# A two-helix grip on a GIY-YIG domain

## The site and the starting design

A lone arginine stands out on this patch of the target, a positive charge beside a largely greasy surface. The protein is a GIY-YIG domain-containing protein from the bacterium *Tenacibaculum soleae*, and GIY-YIG domains are best known from enzymes that cut DNA. The binder is a minibinder of 73 residues. Its structures and its rankings alike were computed, not measured, so whether any version really binds is unknown.

Target: MKLLKIAISEVVNEGKKFVLDENNLISYDEFLLLKSTLFKDRGVVYFIFVEKELKYIGKSKGKNFKQRMRNHFITKNKKTASKLDKIRKEINAGKKVNLSFLLTEKESFRSVIEDELILWFKDKYELWNQQKG

Starting binder: NKSKEEYKQMLDALVKETARRGGKSPLGRDIAELQVIQKVFAYFRQGVFSKKETANLIDEKVKELEKEFAKLN

A model of the two together, with the target as the first chain:
């Protein structure tokens, strides 16, 4: 128990530093330059920024990550994704929407890391994550 | 004024340094890969490399970084 807590704390602390560094933000067009093999067998915790302000923290299995980003950034006429509506709304308003991400060696780690980072940032930014879905 | 080859040499040095600094733990390896990727994007934004060159460099340098990790483990 203590050893697991220490390892999670270290990842969360590095994630906090990584998320706060504006140099780590990439555009969706830049994201498209990444090959899907980078994400193979890994978990992903990703971050959505509007005008450099953190708005959403999400997770994905590595194999699904490229499709999940396409769903967030490419306009679809579907009611099922309120987060997609918010991203599209900001883009349509002419705002810059950027992303960053962390990789996790095991896919199973993404959920606990996502949860801890949401808990850390929820009081510092107005996150969309209260509408988890 | 640096040439493309000089930028590639700087990337090679970064690969070795980030692997040495972080390559012994899973977290360190993941961070090292992201640092290398971030640096290639920085050069792309400066106009040093085209989109196609940037995609190829990311793939190449991540693979080279993984080879460096294997040497440490």

The arginine is the target's R42. In the starting model, two glutamates of the binder form salt bridges with it: E33 in helix 2 and E66 in helix 3. The greasy surface includes the target's F18, L33, L34, L38, F101 and L102. Helix 2 of the binder lies across much of it, helix 3 covers the L33 to L38 stretch, and the loop before helix 2 reaches the target's V11 and E14. This design was the first baseline.

## Both helices at once

The first mutant carried four substitutions: D30E and L34V in helix 2, K51Q and I58M in helix 3. Predicted affinity fell sharply, and the baseline stayed. In the baseline, D30 touched the target's L103 and hydrogen-bonded to the backbone of E105, while L34 sat against F18, F101 and L102. K51 lay on the target's L33, and I58 on its L34. The mutant could not be placed on the target with any confidence, so its new contacts can't be read. Nor can the blame be divided among the four.

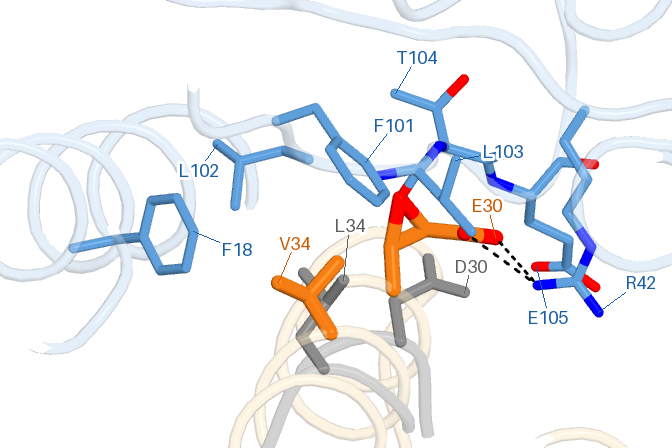
Binder substitutions D30E and L34V, with the old side chains in gray, the new ones in orange and the target's F18, R42, F101, L102, L103, T104 and E105 in blue. These views use one predicted model apiece and draw its polar contacts as dashes; a bond that most other predictions lack is treated as absent in the text.

## Along helix 3

Next came A70K, near the end of helix 3. Predicted affinity was essentially unchanged, and the substitution was not kept. Neither the alanine nor the lysine had a steady contact with the target. A side chain that meets nothing probably has little to gain or lose, even when it acquires a charge.

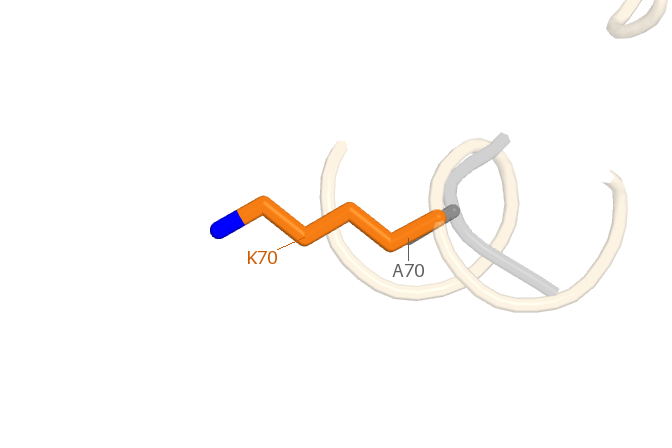
Binder substitution A70K, with no target residue close enough to be drawn.

D59E followed, further back in the same helix. Predicted affinity again held about level, and D59 remained in the baseline. The aspartate had rested against the target's K35 and formed a salt bridge with it, and the glutamate did both as well. Elsewhere, the binder's E66 lost its salt bridge with R42. Keeping the negative charge opposite a lysine probably explains why so little changed.

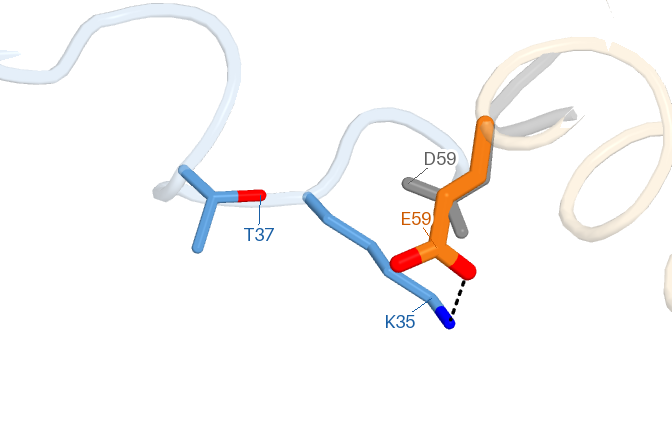
Binder substitution D59E beside the target's K35 and T37.

## Along helix 2

Another mutant combined Q38I and R45Q in helix 2, S50T in the loop that follows, and N56K in helix 3. Its predicted affinity dropped a long way, so none of the four was carried forward. Q38 had used its side chain to hydrogen-bond to the backbone of the target's N23. R45 had done the same with the backbone of L25, while also forming a salt bridge with the target's E30. S50 and N56 had no steady contacts. Isoleucine cannot make a side-chain hydrogen bond and glutamine cannot make a salt bridge, which may have contributed, but the mutant had no reliable pose and the four effects can't be separated.

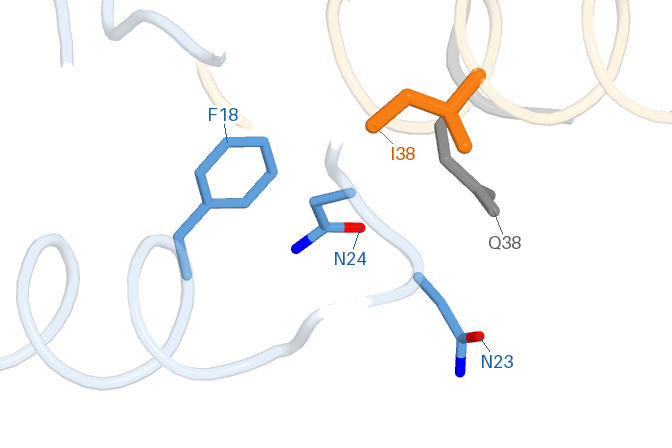
Binder substitution Q38I, with the target's F18, N23 and N24.

F41E changed a single residue in the middle of helix 2. Predicted affinity fell sharply, and F41 stayed. The phenylalanine had been nestled against the target's I26, E30, L33 and L34. The model gave no trustworthy placement for the glutamate version. The likely problem is charge: a negative side chain was put among greasy residues and next to the target's own negative E30.

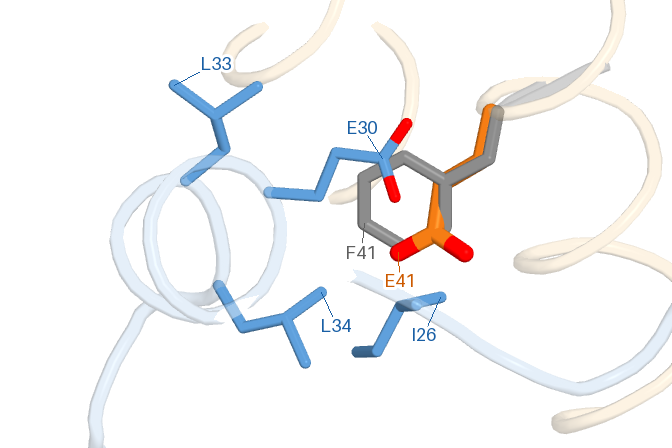
Binder substitution F41E, laid onto the earlier design's pose, near the target's I26, E30, L33 and L34.

At the same position, F41L gave a different test. This time predicted affinity was about the same as the baseline's, and the leucine was not adopted. It made only faint contact with the target's I26, E30 and L33, and it no longer met L34. Contacts alone would have suggested a loss. Perhaps staying greasy matters more here than filling the space.

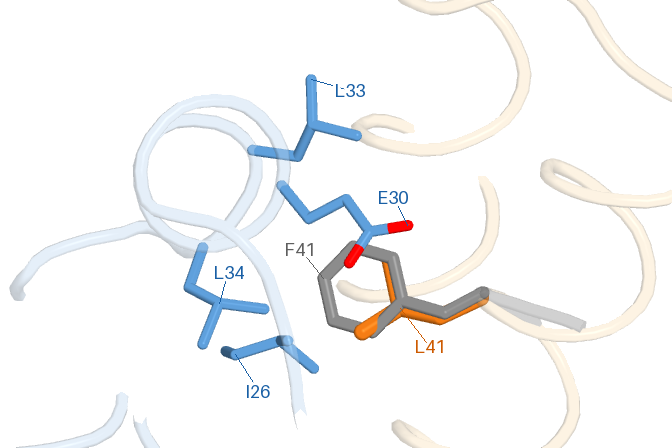
Binder substitution F41L, with the target's I26, E30, L33 and L34.

L34F lay one helical stretch earlier. Predicted affinity rose, and the substitution was carried forward into a new baseline. The leucine had touched the target's F18, F101 and L102. The phenylalanine kept F18 and F101, gave up L102, and added N24, I26 and S100. Nearby, the binder's S25 gained a hydrogen bond to E14, D30 met L102, and I37 moved from L38 to F101. The contacts of P26 with E105 and of T54 with L33 were lost. A larger, aromatic side chain probably covers more of this greasy surface.

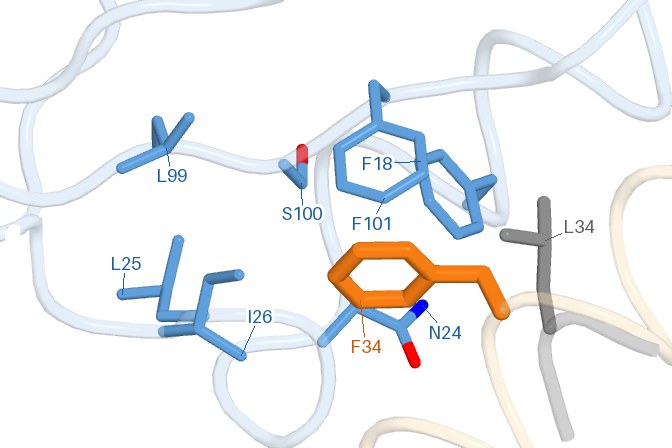
Binder substitution L34F among the target's F18, N24, L25, I26, L99, S100 and F101.

## Position 59 and the start of helix 2

D59Y returned to helix 3. Predicted affinity rose again, and Y59 joined F34 in the baseline. In that baseline D59 had rested on the target's K35, with no salt bridge any longer listed. The tyrosine still lay against K35 and also reached T37. Its broad ring probably offers more surface than the short aspartate, enough to make up for the missing negative charge.

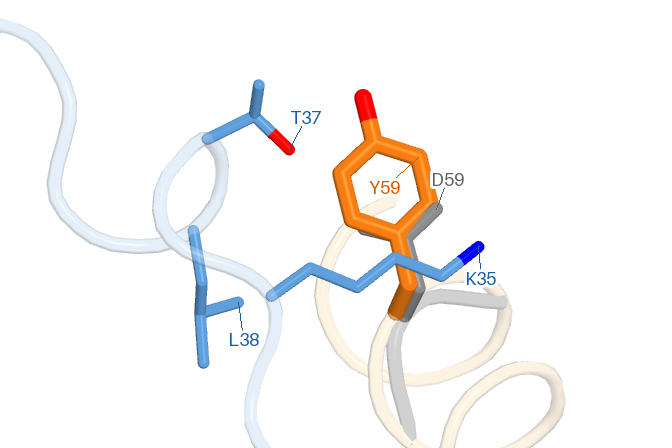
Binder substitution D59Y, with the target's K35, T37 and L38.

D30E now appeared alone, near the start of helix 2. Predicted affinity fell sharply, and D30 was retained. The aspartate had touched the target's L102 and L103. The glutamate touched L103 and T104 and hydrogen-bonded to the backbone of E105, so its own contacts don't account for the fall. The adjoining loop did lose ground, as S25 and L27 both gave up their hydrogen bonds to the target's E14. The extra length of glutamate may fit poorly here. The result also makes D30E a plausible contributor to the first mutant's failure, though not a proven one.

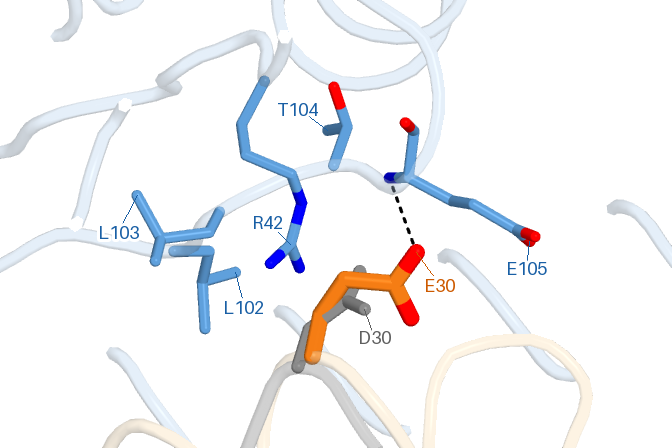
Binder substitution D30E near the target's R42, L102, L103, T104 and E105.

## Where the two helices share the target

Four substitutions then came together: Q38E and R45E in helix 2, Y59V and V62N in helix 3. The result was a steep fall in predicted affinity, and all four were dropped. In the baseline, Q38 hydrogen-bonded to the backbones of the target's N23 and L25, and R45 bonded to L25's backbone and paired with E30. Y59 covered K35 and T37, while V62 sat on L38. No dependable pose emerged for the mutant. R45E would set a negative charge near the negative E30, a likely handicap, but the individual costs remain unknown.

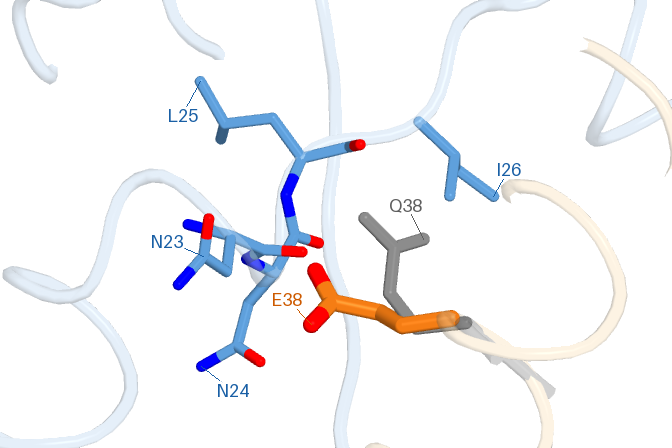
Binder substitution Q38E, laid onto the earlier design's pose, with the target's N23, N24, L25 and I26.

F41V shortened the side chain at position 41 once more. Predicted affinity barely moved, and the baseline kept its phenylalanine. The valine met only the target's E30, having lost I26, L33 and L34. In partial exchange, the binder's I37 gained contact with the target's L34, and T54 with L33. Those neighbors may have offset the smaller side chain.

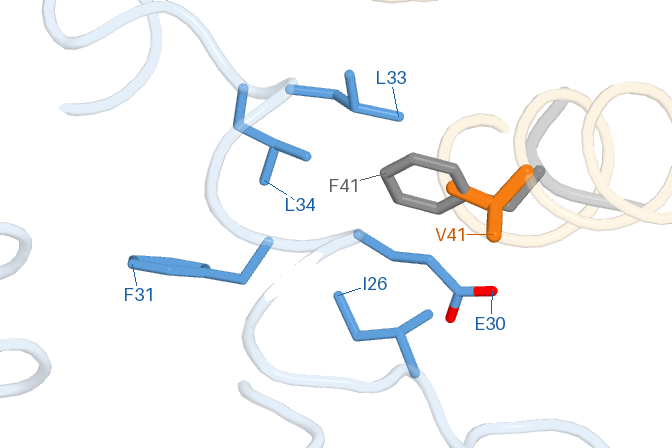
Binder substitution F41V, with the target's I26, E30, F31, L33 and L34.

I37V trimmed a residue on the same helix. Predicted affinity fell sharply, so I37 remained. The isoleucine had been in contact with the target's F101, and the valine version had no pose worth trusting. Valine is one carbon smaller and may fill the space less well, though a single lost contact hardly explains so large a drop.

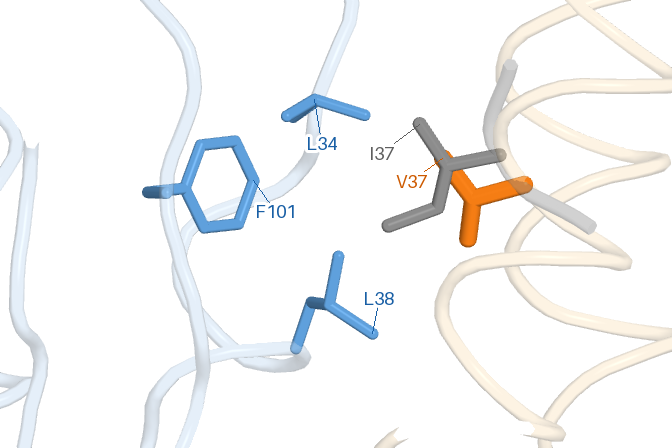
Binder substitution I37V near the target's L34, L38 and F101.

F34Q replaced the aromatic ring at position 34 with a polar side chain. Predicted affinity fell sharply, and F34 stayed in place. The glutamine still touched the target's F18 and F101 and formed a hydrogen bond to F101's backbone, but it lost N24 and S100. The binder's D30 gained a salt bridge with R42, while S25 and L27 lost their hydrogen bonds to E14 and P26 left E10. One new hydrogen bond probably does not repay the loss of a greasy ring on a greasy surface.

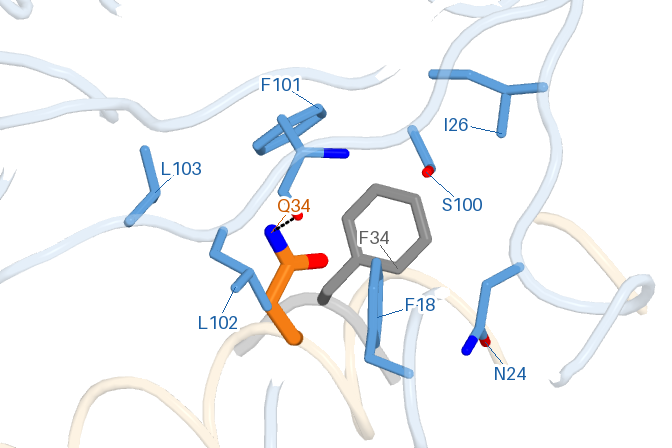
Binder substitution F34Q among the target's F18, N24, I26, S100, F101, L102 and L103.

The next mutant combined F41V and F44A in helix 2 with A55S and K61M in helix 3. Predicted affinity rose, and all four substitutions entered the baseline. V41 touched only the target's E30, and A44 lost the contact F44 had made with L33. S55 improved on the alanine's faint touch, resting on L33 and hydrogen-bonding to its backbone. Position 61 had no steady contact before or after. The binder's Q38 also gained I26, while P26 lost E10 and E66 lost its salt bridge with R42. F41V alone had left this same baseline level, so it does not explain the rise by itself. The serine's new hydrogen bond is a reasonable candidate, but nothing isolates it.

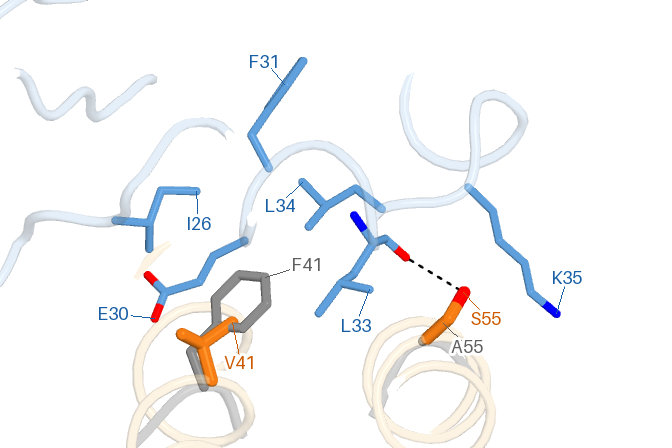
Binder substitutions F41V and A55S, with the target's I26, E30, F31, L33, L34 and K35.

I37V was then tried against the new baseline. The outcome was another sharp fall in predicted affinity, and the isoleucine was kept. It now touched both the target's L34 and F101, and the valine version again lacked a credible placement. The loss of one carbon's bulk remains the simplest explanation, and still a tentative one.

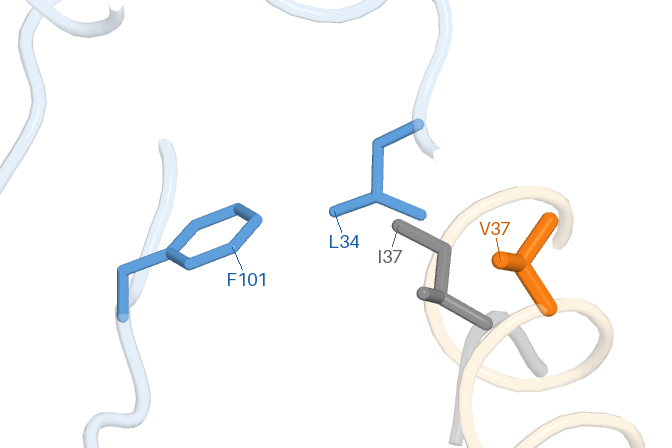
Binder substitution I37V in the later baseline, with the target's L34 and F101.

## Position 34, the loop and their neighbors

F34L put leucine back at position 34. Predicted affinity fell sharply, and the phenylalanine was retained. Leucine kept the target's F18 and F101 and picked up L102 and L103, but it lost N24, L25, I26 and S100. The binder's S25 and L27 again lost their hydrogen bonds to E14, despite a new salt bridge between D30 and R42. Leucine is greasy too, so the ring's size and shape probably matter here as well.

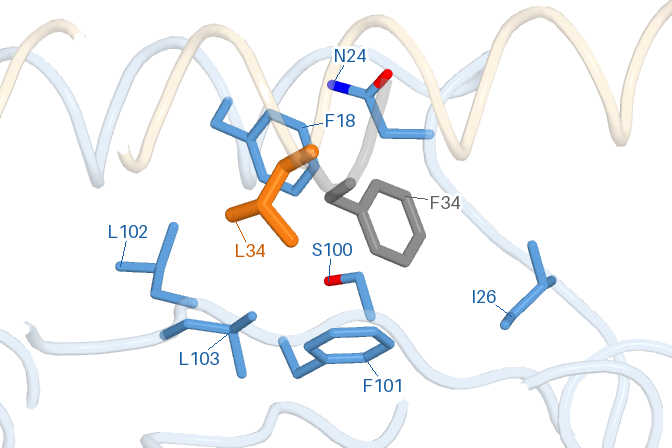
Binder substitution F34L among the target's F18, N24, I26, S100, F101, L102 and L103.

One further mutant joined P26R in the loop, Q38A in helix 2, and S55A and V62F in helix 3. Predicted affinity fell sharply, and none of the four was accepted. P26 had rested on the target's E14, and V62 on L38. Q38 had bonded to N23's backbone, and S55 to L33's. Alanine can make neither side-chain hydrogen bond, a likely cost, but with no reliable pose the four can't be told apart.

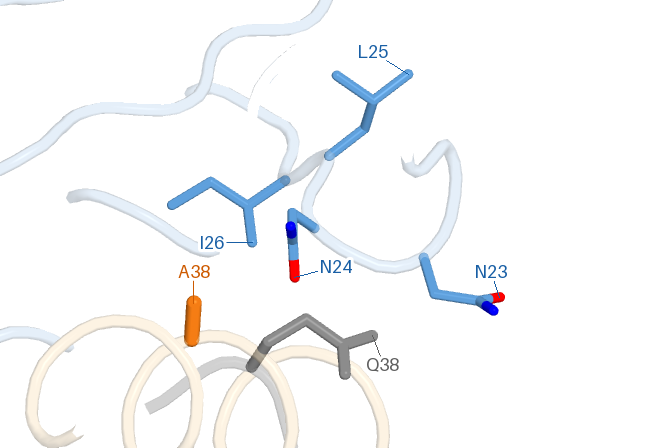
Binder substitution Q38A, with the target's N23, N24, L25 and I26.

## What this target wants from a binder

The best design overall was therefore the baseline carrying L34F, D59Y, F41V, F44A, A55S and K61M. Its predicted affinity was far above the starting design's.

Final binder: NKSKEEYKQMLDALVKETARRGGKSPLGRDIAEFQVIQKVVAYARQGVFSKKETSNLIYEMVKELEKEFAKLN

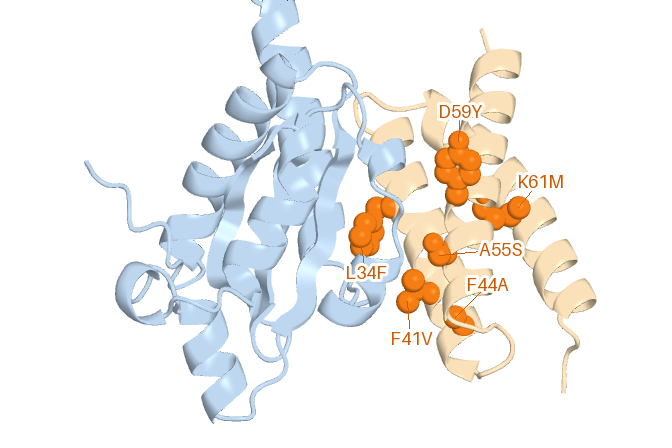
The whole final complex, with the target in pale blue, the binder in pale orange and the side chains that differ from the start as orange spheres.

The predictions favor a large aromatic residue at binder position 34, against the target's F18, I26 and F101. Leucine and glutamine both ranked far lower there. Position 37 favors isoleucine, since valine failed against two baselines. Position 30 favors aspartate over the longer glutamate, for reasons the contacts leave unclear.

Position 41 is more forgiving. Phenylalanine, leucine and valine ranked about alike when changed alone, but glutamate did badly, so a negative charge near the target's E30 is best avoided. At position 59, tyrosine ranked above aspartate, while glutamate merely matched aspartate.

Other lessons are less certain. Q38 and R45 reach backbone in the target's N23 to L25 loop, and R45 also pairs with E30. Every mutant that altered Q38 fell sharply, as did both that altered R45, but always alongside other changes. Keeping a hydrogen-bonding side chain at 38 and a positive one at 45 is the cautious choice. Serine at 55 arrived in a mutant that rose and left in one that fell, again in company. E33, which pairs with the target's R42 in the final model, was never varied, so its value is untested.

Overall, the predictions favor broad greasy contact from helix 2, an aromatic residue over K35, and polar side chains where the target's backbone is within reach. They disfavor polar or smaller replacements at position 34, and trimming at 37. Position 70, which touches nothing, seems free to vary.